Changing an antibody against a Spiroplasma KH domain protein

An arginine on a beta strand of the target, a KH domain-containing protein from Spiroplasma, meets two aspartates of the starting antibody Fv. The surrounding site spans strands, loops and helices. All structures and binding effects here are computed estimates that no experiment has checked.

Target sequence: MYIDELTKLIEPLINKEDSILFYEIRQLPSLEQDIVNLLVMCHQEIFGHVVGKNGQVANSLRKLINLRSAIDYKKVNLTFELL

Starting design: VH: EVQLQESGPSLVKPSQTLSLTCSVTGDEFYSTGGSWIRKFPGNKLEYMGYIVYDGDTYYHPSLKSRISITRDTSKNQYYLQLNSVTTEDTATYYCASALAVVWGAGTTVTVSS VL: DIVLTQSPATLSVTPGDSVSLSCRASQSIKDDLHWYQQKSHESPRLLIKYASTLMSGIPSRFSGSGSGTDFTLSINSVETEDFGMYFCQQLKSYPLTFGGGTKLEIK

The two are predicted to dock like this:
């Protein structure tokens, strides 16, 4: 559910043919039923576009996905790593 | 490139608190959750716990009563505090990214009188 | 807790041999398994993510297979740089756990 929503938010930030080859999203386990931990692994070439200067894009992604998750009474944690 | 480096004491006395710092270099601090993993003598690895960017933590159940993982985003650092150590806490301590894709160099901590 | 059992504990081989290292989980973990290599005096390095996906920069002689409870790391034609410890790790549930390791050593 949230992986698909996050993909829709990330895709416009990536100006690459076959963009799906440049990142992967996985869900990490959580001890809390209402917390969803997502890991975004990005190729170096797109990492700056997805995270942004001083993390400003990543923080915007966190805010947007949590507007969606609040409807479900859930919190989404996003972690970004190099692929 | 992201790089992680542990720092802290190499010797701690029993019953004291072990405090370690992970310093992160590179632009990935805003993106990388932080974890602590230790390797005991005899090559046993234990995933101690981790902190996400938003500050939520997850701890190994056997450590939950005495572990604290915190962060300071202004310094690109996160920290391990392990209270009431015993000789069984002697290990090499690594900081790592959330899925342990990137590991620090490791720091050996001996707990001894 | 999910227990990962690695076998053999030690595997002595000559460079050029092909080897397989086993990791067995105490319950199904689907494909949520990583393989790490740790050489003497180095930090662990992630070789294989999610059972079978080779990490960038890792030689193609490494491969991973399996799902559920039985997993294999294969090294086709071992090179001298491959000797060291190999660990599996499950990411299915907390606590995240590692196997006991397999030492790959020169015969």
């Amino acid at each position: 559910m949230y992986i698909d929503e996050l993909t829709k938010l990330i895709e416009p930030l990536i100006n690459k043919e076959d963009s799906i080859l440049f990142y992967e999203i996985r869900q990490l386990p959580s001890l809390e039923q209402d917390i969803v931990n997502l890991l975004v692994m990005c190729h170096q070439e797109i990492f700056g576009h997805v995270v942004g200067k001083n993390g400003q894009v990543a923080n915007s992604l966190r805010k947007l996905i949590n507007l969606r998750s609040a409807i479900d009474y859930k919190k989404v944690n996003l972690t970004f790593e190099l692929l | 490139e992201v790089q992680l480096q542990e720092s802290g004491p190499s010797l701690v006395k029993p019953s004291q608190t072990l405090s370690l710092t992970c310093s992160v270099t590179g632009d990935e601090f805003y993106s990388t959750g932080g974890s602590w993993i230790r390797k005991f003598p005899g090559n046993k690895l234990e995933y101690m716990g981790y902190i996400v960017y938003d500050g939520d933590t997850y701890y190994h159940p056997s450590l939950k009563s005495r572990i604290s993982i915190t962060r300071d985003t202004s310094k690109n650092q996160y920290y391990l505090q392990l209270n009431s150590v015993t000789t069984e806490d002697t290990a090499t301590y690594y900081c790592a990214s959330a899925l342990a894709v990137v590991w620090g160099a490791g720091t050996t901590v001996t707990v001894s009188s | 807790d999910i227990v990962l059992t690695q076998s053999p504990a030690t595997l002595s081989v000559t460079p050029g041999d092909s080897v397989s290292l086993s990791c067995r989980a105490s319950q199904s973990i689907k494909d949520d398994l990583h393989w790490y290599q740790q050489k003497s005096h180095e930090s662990p390095r992630l070789l294989i993510k999610y059972a079978s996906t080779l990490m960038s920069g890792i030689p193609s002689r490494f491969s991973g297979s399996g799902s559920g409870t039985d997993f294999t790391l294969s090294i086709n034609s071992v090179e001298t740089e491959d000797f060291g410890m190999y660990f599996c790790q499950q990411l299915k549930s907390y606590p995240l756990t590692f196997g006991g390791g397999t030492k790959l050593e020169i015969k």

HC and LC mark the antibody's heavy and light chains, each numbered sequentially; residues without either label belong to the target. Each variant makes one change to the template, the best design so far.

HC V52, in CDR-H2, rests against target N77. Should HC V52→Q be considered a gain-of-binding variant?

Prediction: No, it loses binding. The variant cannot be placed reliably on the target, so its contacts are unknown. A longer, polar glutamine may fit poorly where the compact valine sits.

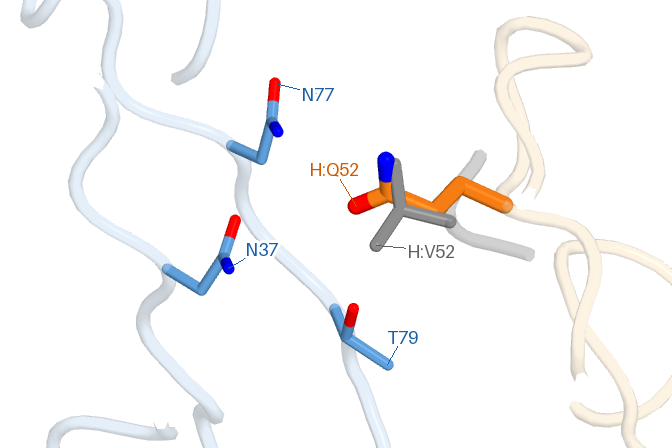
HC V52→Q near target N37, N77 and T79, with the old side chain in gray, the new one in orange and target residues in blue. Here and below, any dashes link polar atoms that lie close in one sampled model; only those that persist from model to model count as bonds in the text.

LC D32, in CDR-L1, forms a salt bridge with that strand arginine, R26. Is LC D32→V a gain or a loss?

Prediction: Seemingly a loss. No dependable bound arrangement emerges. Valine offers neither charge nor side-chain hydrogen bonds, which probably suits this polar patch badly.

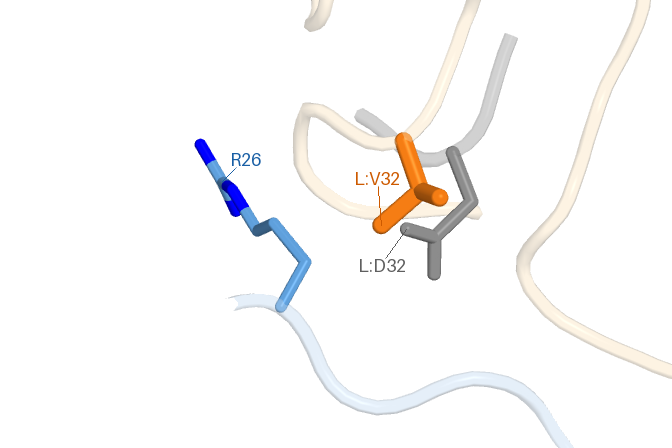
LC D32→V beside target R26.

HC G33, in CDR-H1, only grazes target T79. How does HC G33→A fare against the template?

Prediction: It fares better and becomes the template. The added methyl group settles against T79, plausibly filling a small gap, and alanine may also steady the loop. Elsewhere, HC V101 gains contact with target E81, while the HC A98 backbone loses its hydrogen bond to that residue.

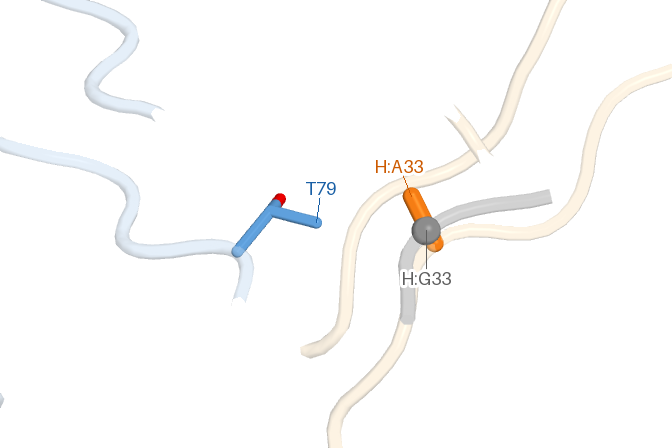
HC G33→A beside target T79.

HC S97, in CDR-H3, hydrogen-bonds to target E81. Does HC S97→H outperform the template?

Prediction: No, it underperforms by a wide margin. Its position on the target is too uncertain to read contacts from. Histidine can hydrogen-bond too, but its ring may be too bulky for a spot that suits a small hydroxyl.

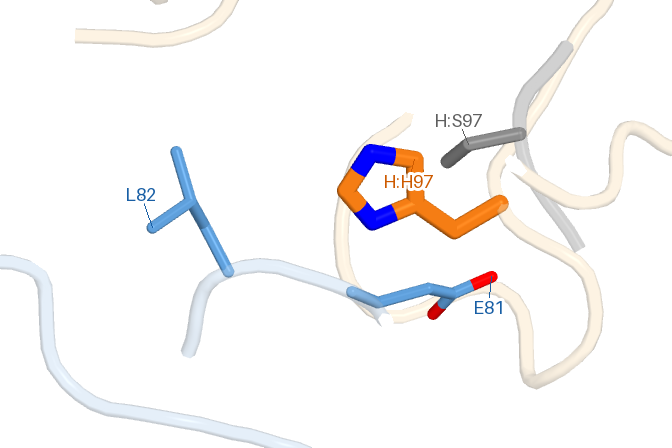
HC S97→H near target E81 and L82.

HC Y30, in CDR-H1, lightly brushes target N54. Does HC Y30→F count as a gain of binding?

Prediction: No, it loses a great deal, and the model finds no trustworthy way to dock it. Only a hydroxyl is removed, and the tyrosine's faint contact does not explain so large an effect.

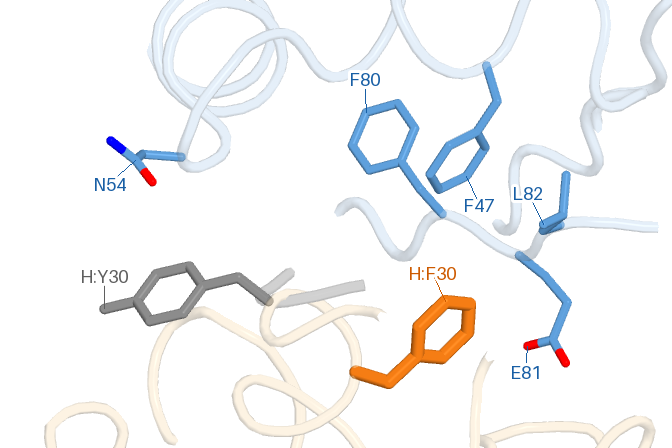
HC Y30→F, laid onto the earlier design's pose, with target F47, N54, F80, E81 and L82.

HC D54, in CDR-H2, lies against target K75. Would you call HC D54→E a gain or a loss?

Prediction: Seemingly a gain, and it is carried forward. The glutamate lies along R62 and N77, forms a salt bridge with R62 and hydrogen-bonds to the backbone of L78. One extra methylene appears to bring the same charge within reach of new partners. The gain comes despite LC Y94 losing its contact with target S30 and its hydrogen bond to the P29 backbone.

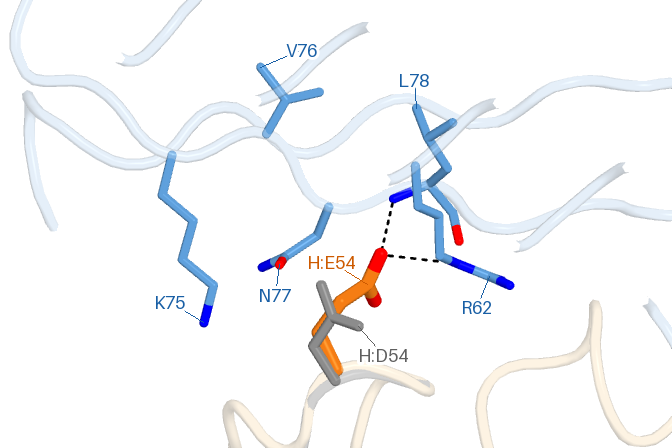
HC D54→E among target R62, K75, V76, N77 and L78.

LC Y94, in CDR-L3, now touches P29 and L31 in a target loop. How does LC Y94→W compare with the template?

Prediction: It fares better and joins HC A33 and HC E54 in the template. Tryptophan keeps only the L31 contact. Its broader ring may cover that leucine more effectively, though the contacts alone do not account for the improvement.

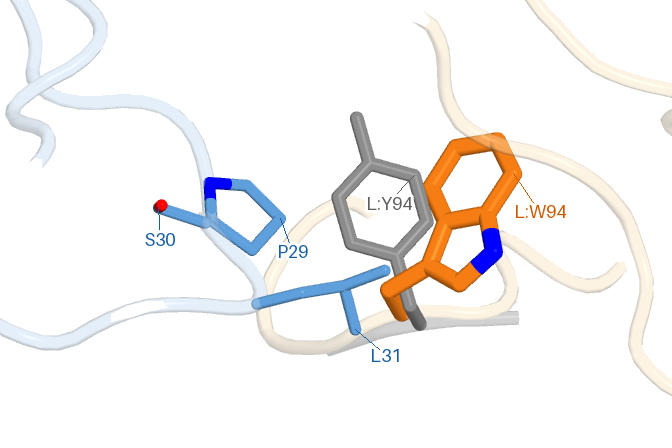
LC Y94→W beside target P29, S30 and L31.

LC D32 still pairs with target R26. Does LC D32→Y outperform the template?

Prediction: No, they perform alike, so the aspartate stays. Tyrosine gives up the salt bridge but hydrogen-bonds to the backbone of target Q27. HC A33 also regains its T79 contact, which comes and goes between models. Taken with the valine result, this suggests that the position needs a polar partner for the target, though not necessarily a charged one.

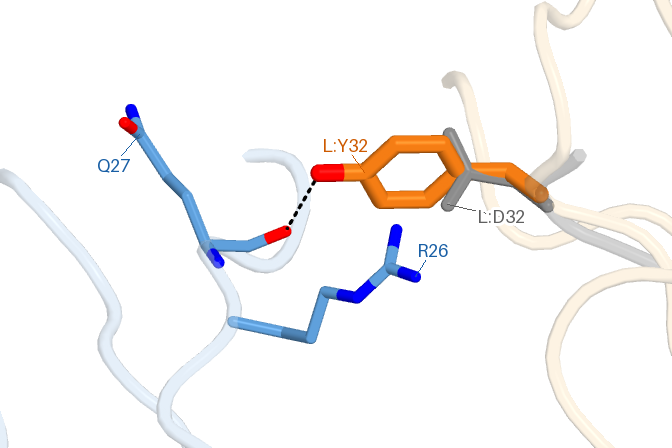
LC D32→Y near target R26 and Q27.

HC E54 touches target N77, bridges to R62 and bonds to the L78 backbone. Should HC E54→T be considered a gain-of-binding variant?

Prediction: No, it loses binding heavily. Threonine just skims N77, and both the salt bridge and the backbone bond disappear. HC V52 also loses touch with N77, and new contacts farther away do not compensate. With glutamate ahead of both aspartate and threonine, length and negative charge both seem to matter.

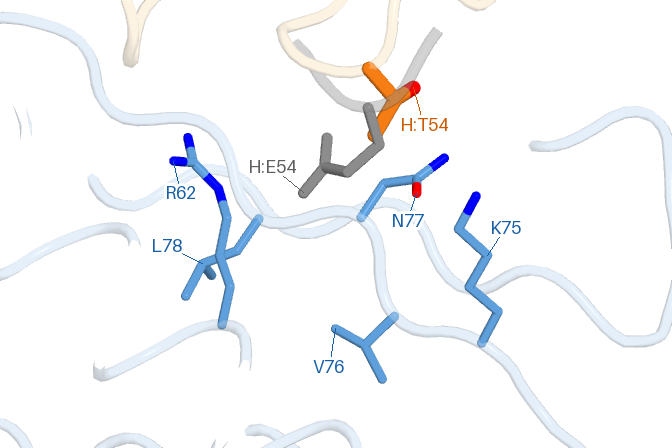
HC E54→T among target R62, K75, V76, N77 and L78.

HC S97 retains its hydrogen bond to target E81. Is HC S97→D a gain or a loss?

Prediction: Seemingly a loss. The aspartate presses against E81, putting two negative charges close together, and their repulsion is the likely cost. HC V101 loses contact with E81, although the HC A98 backbone bonds to it again. Serine, small and neutral, beats both replacements tried.

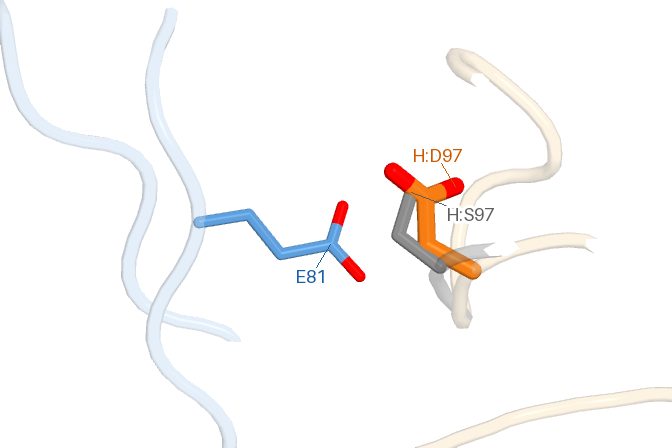
HC S97→D beside target E81.

HC T32, in CDR-H1, makes only glancing contact with target T79 and F80. How does HC T32→S fare?

Prediction: About equally, and threonine is kept. Serine hydrogen-bonds to the F80 backbone, while HC L99 loses contact with target M41. These shifts may cancel, and threonine's methyl group seems to add little.

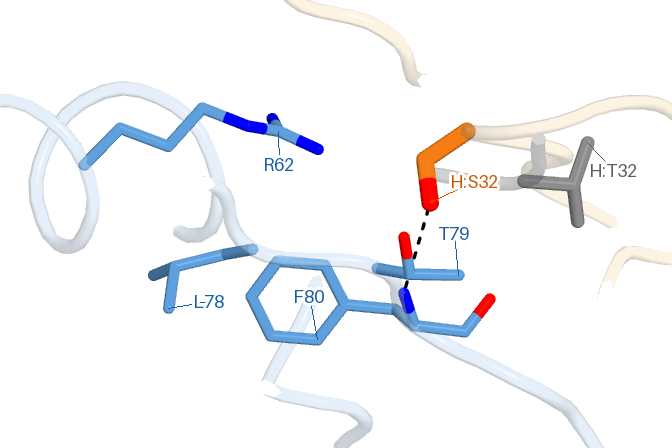
HC T32→S near target R62, L78, T79 and F80.

HC E28, in CDR-H1, leans on target F47 and L82. Does HC E28→D outperform the template?

Prediction: No, they perform alike, and the template is unchanged. The shorter aspartate leaves L82 and scarcely reaches F47, while HC A33 touches T79. The glutamate's contacts with these hydrophobic residues apparently contribute little.

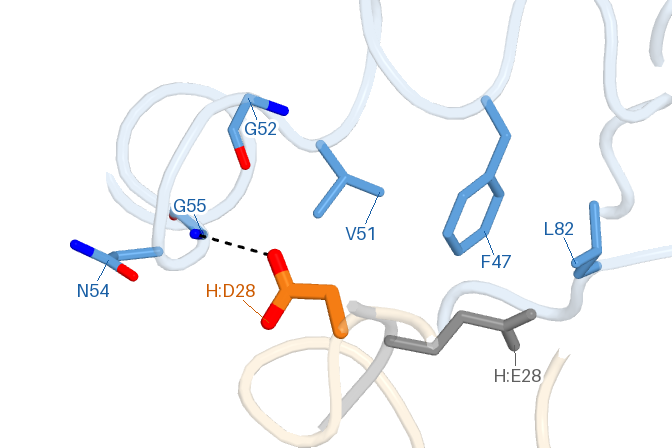
HC E28→D near target F47, V51, N54 and L82.

HC Y58, in CDR-H2, contacts target S30, L31 and N37, and hydrogen-bonds to N37. Does HC Y58→I count as a gain of binding?

Prediction: No, it loses binding. Isoleucine keeps S30 and L31 but loses N37, which bonds to HC Y50 instead. HC S97 and HC V101 also let go of target E81. Tyrosine probably works by combining a broad surface for the loop with a polar tip for the asparagine.

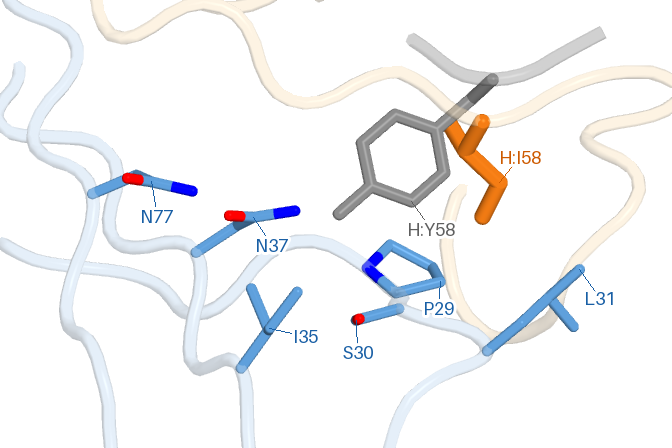
HC Y58→I near target S30, L31, I35 and N37.

LC Y50, in CDR-L2, sits against target R26 and M41. Would you call LC Y50→R a gain or a loss?

Prediction: Seemingly a large loss. Arginine gains a salt bridge with E24, but leaves M41 and brings its positive charge up against R26. The LC D31 salt bridge to R26 breaks, as does the HC S97 bond to E81. Repulsion and the missing aromatic ring likely outweigh the new pairing.

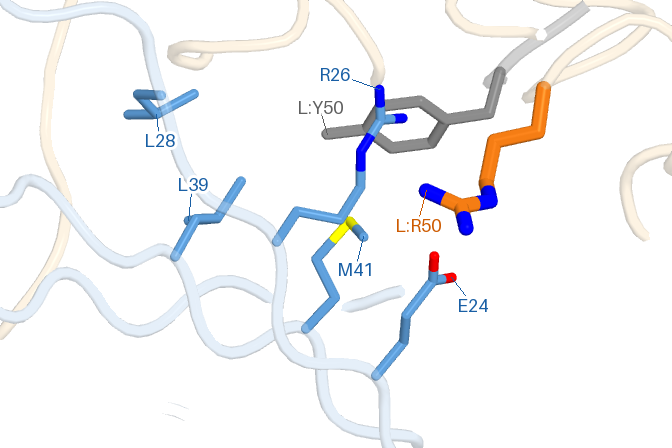
LC Y50→R among target E24, R26, L28, L39 and M41.

LC K49, a framework residue, forms a salt bridge with target E24 and touches L83. How does LC K49→I compare with the template?

Prediction: It fares about equally, so lysine remains. Isoleucine keeps L83 and drops the salt bridge, while the backbones of HC A98 and HC L99 gain hydrogen bonds to target E81. Either the bridge is worth little or those bonds offset its loss.

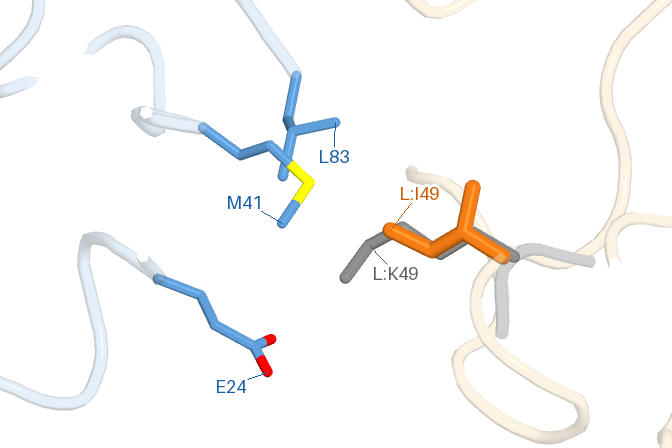
LC K49→I near target E24, M41 and L83.

The best design overall carries HC G33→A, HC D54→E and LC Y94→W. It is predicted to bind far better than the starting design, with a confidently modeled interface.

Final design: VH: EVQLQESGPSLVKPSQTLSLTCSVTGDEFYSTAGSWIRKFPGNKLEYMGYIVYEGDTYYHPSLKSRISITRDTSKNQYYLQLNSVTTEDTATYYCASALAVVWGAGTTVTVSS VL: DIVLTQSPATLSVTPGDSVSLSCRASQSIKDDLHWYQQKSHESPRLLIKYASTLMSGIPSRFSGSGSGTDFTLSINSVETEDFGMYFCQQLKSWPLTFGGGTKLEIK

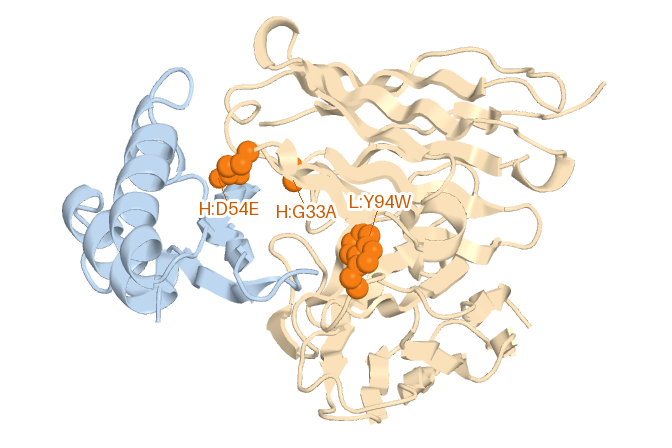
The whole final complex, with the target in pale blue, the binder in pale orange and side chains that differ from the start as orange spheres.

What does this target want from a binder? On the heavy chain, the predictions favor a long acidic side chain at HC 54 for target R62 and the L78 backbone, compact valine at HC 52 against N77, alanine at HC 33 near T79, and a small neutral hydroxyl at HC 97 for E81. They favor tyrosine at HC 58 for N37 and the neighboring loop, and at HC 30 for reasons that remain unclear. HC S31 pairs its backbone with target F80, HC Y53 bonds to N59, HC D56 bridges to K75 and HC L99 covers L39 and M41, though none of these was varied.

On the light chain, the predictions favor tryptophan at LC 94 against target L31, tyrosine at LC 50 over R26 and M41, and aspartate or tyrosine at LC 32, beside the unvaried bridge from LC D31 to R26. HC 28, HC 32 and LC 49 each tolerate the one substitution tried. The models argue against adding positive charge beside target R26 or negative charge beside E81, against longer or bulkier residues at HC 52 and HC 97, and against removing the polar groups at HC 30, HC 58 and LC 32 or the charge at HC 54.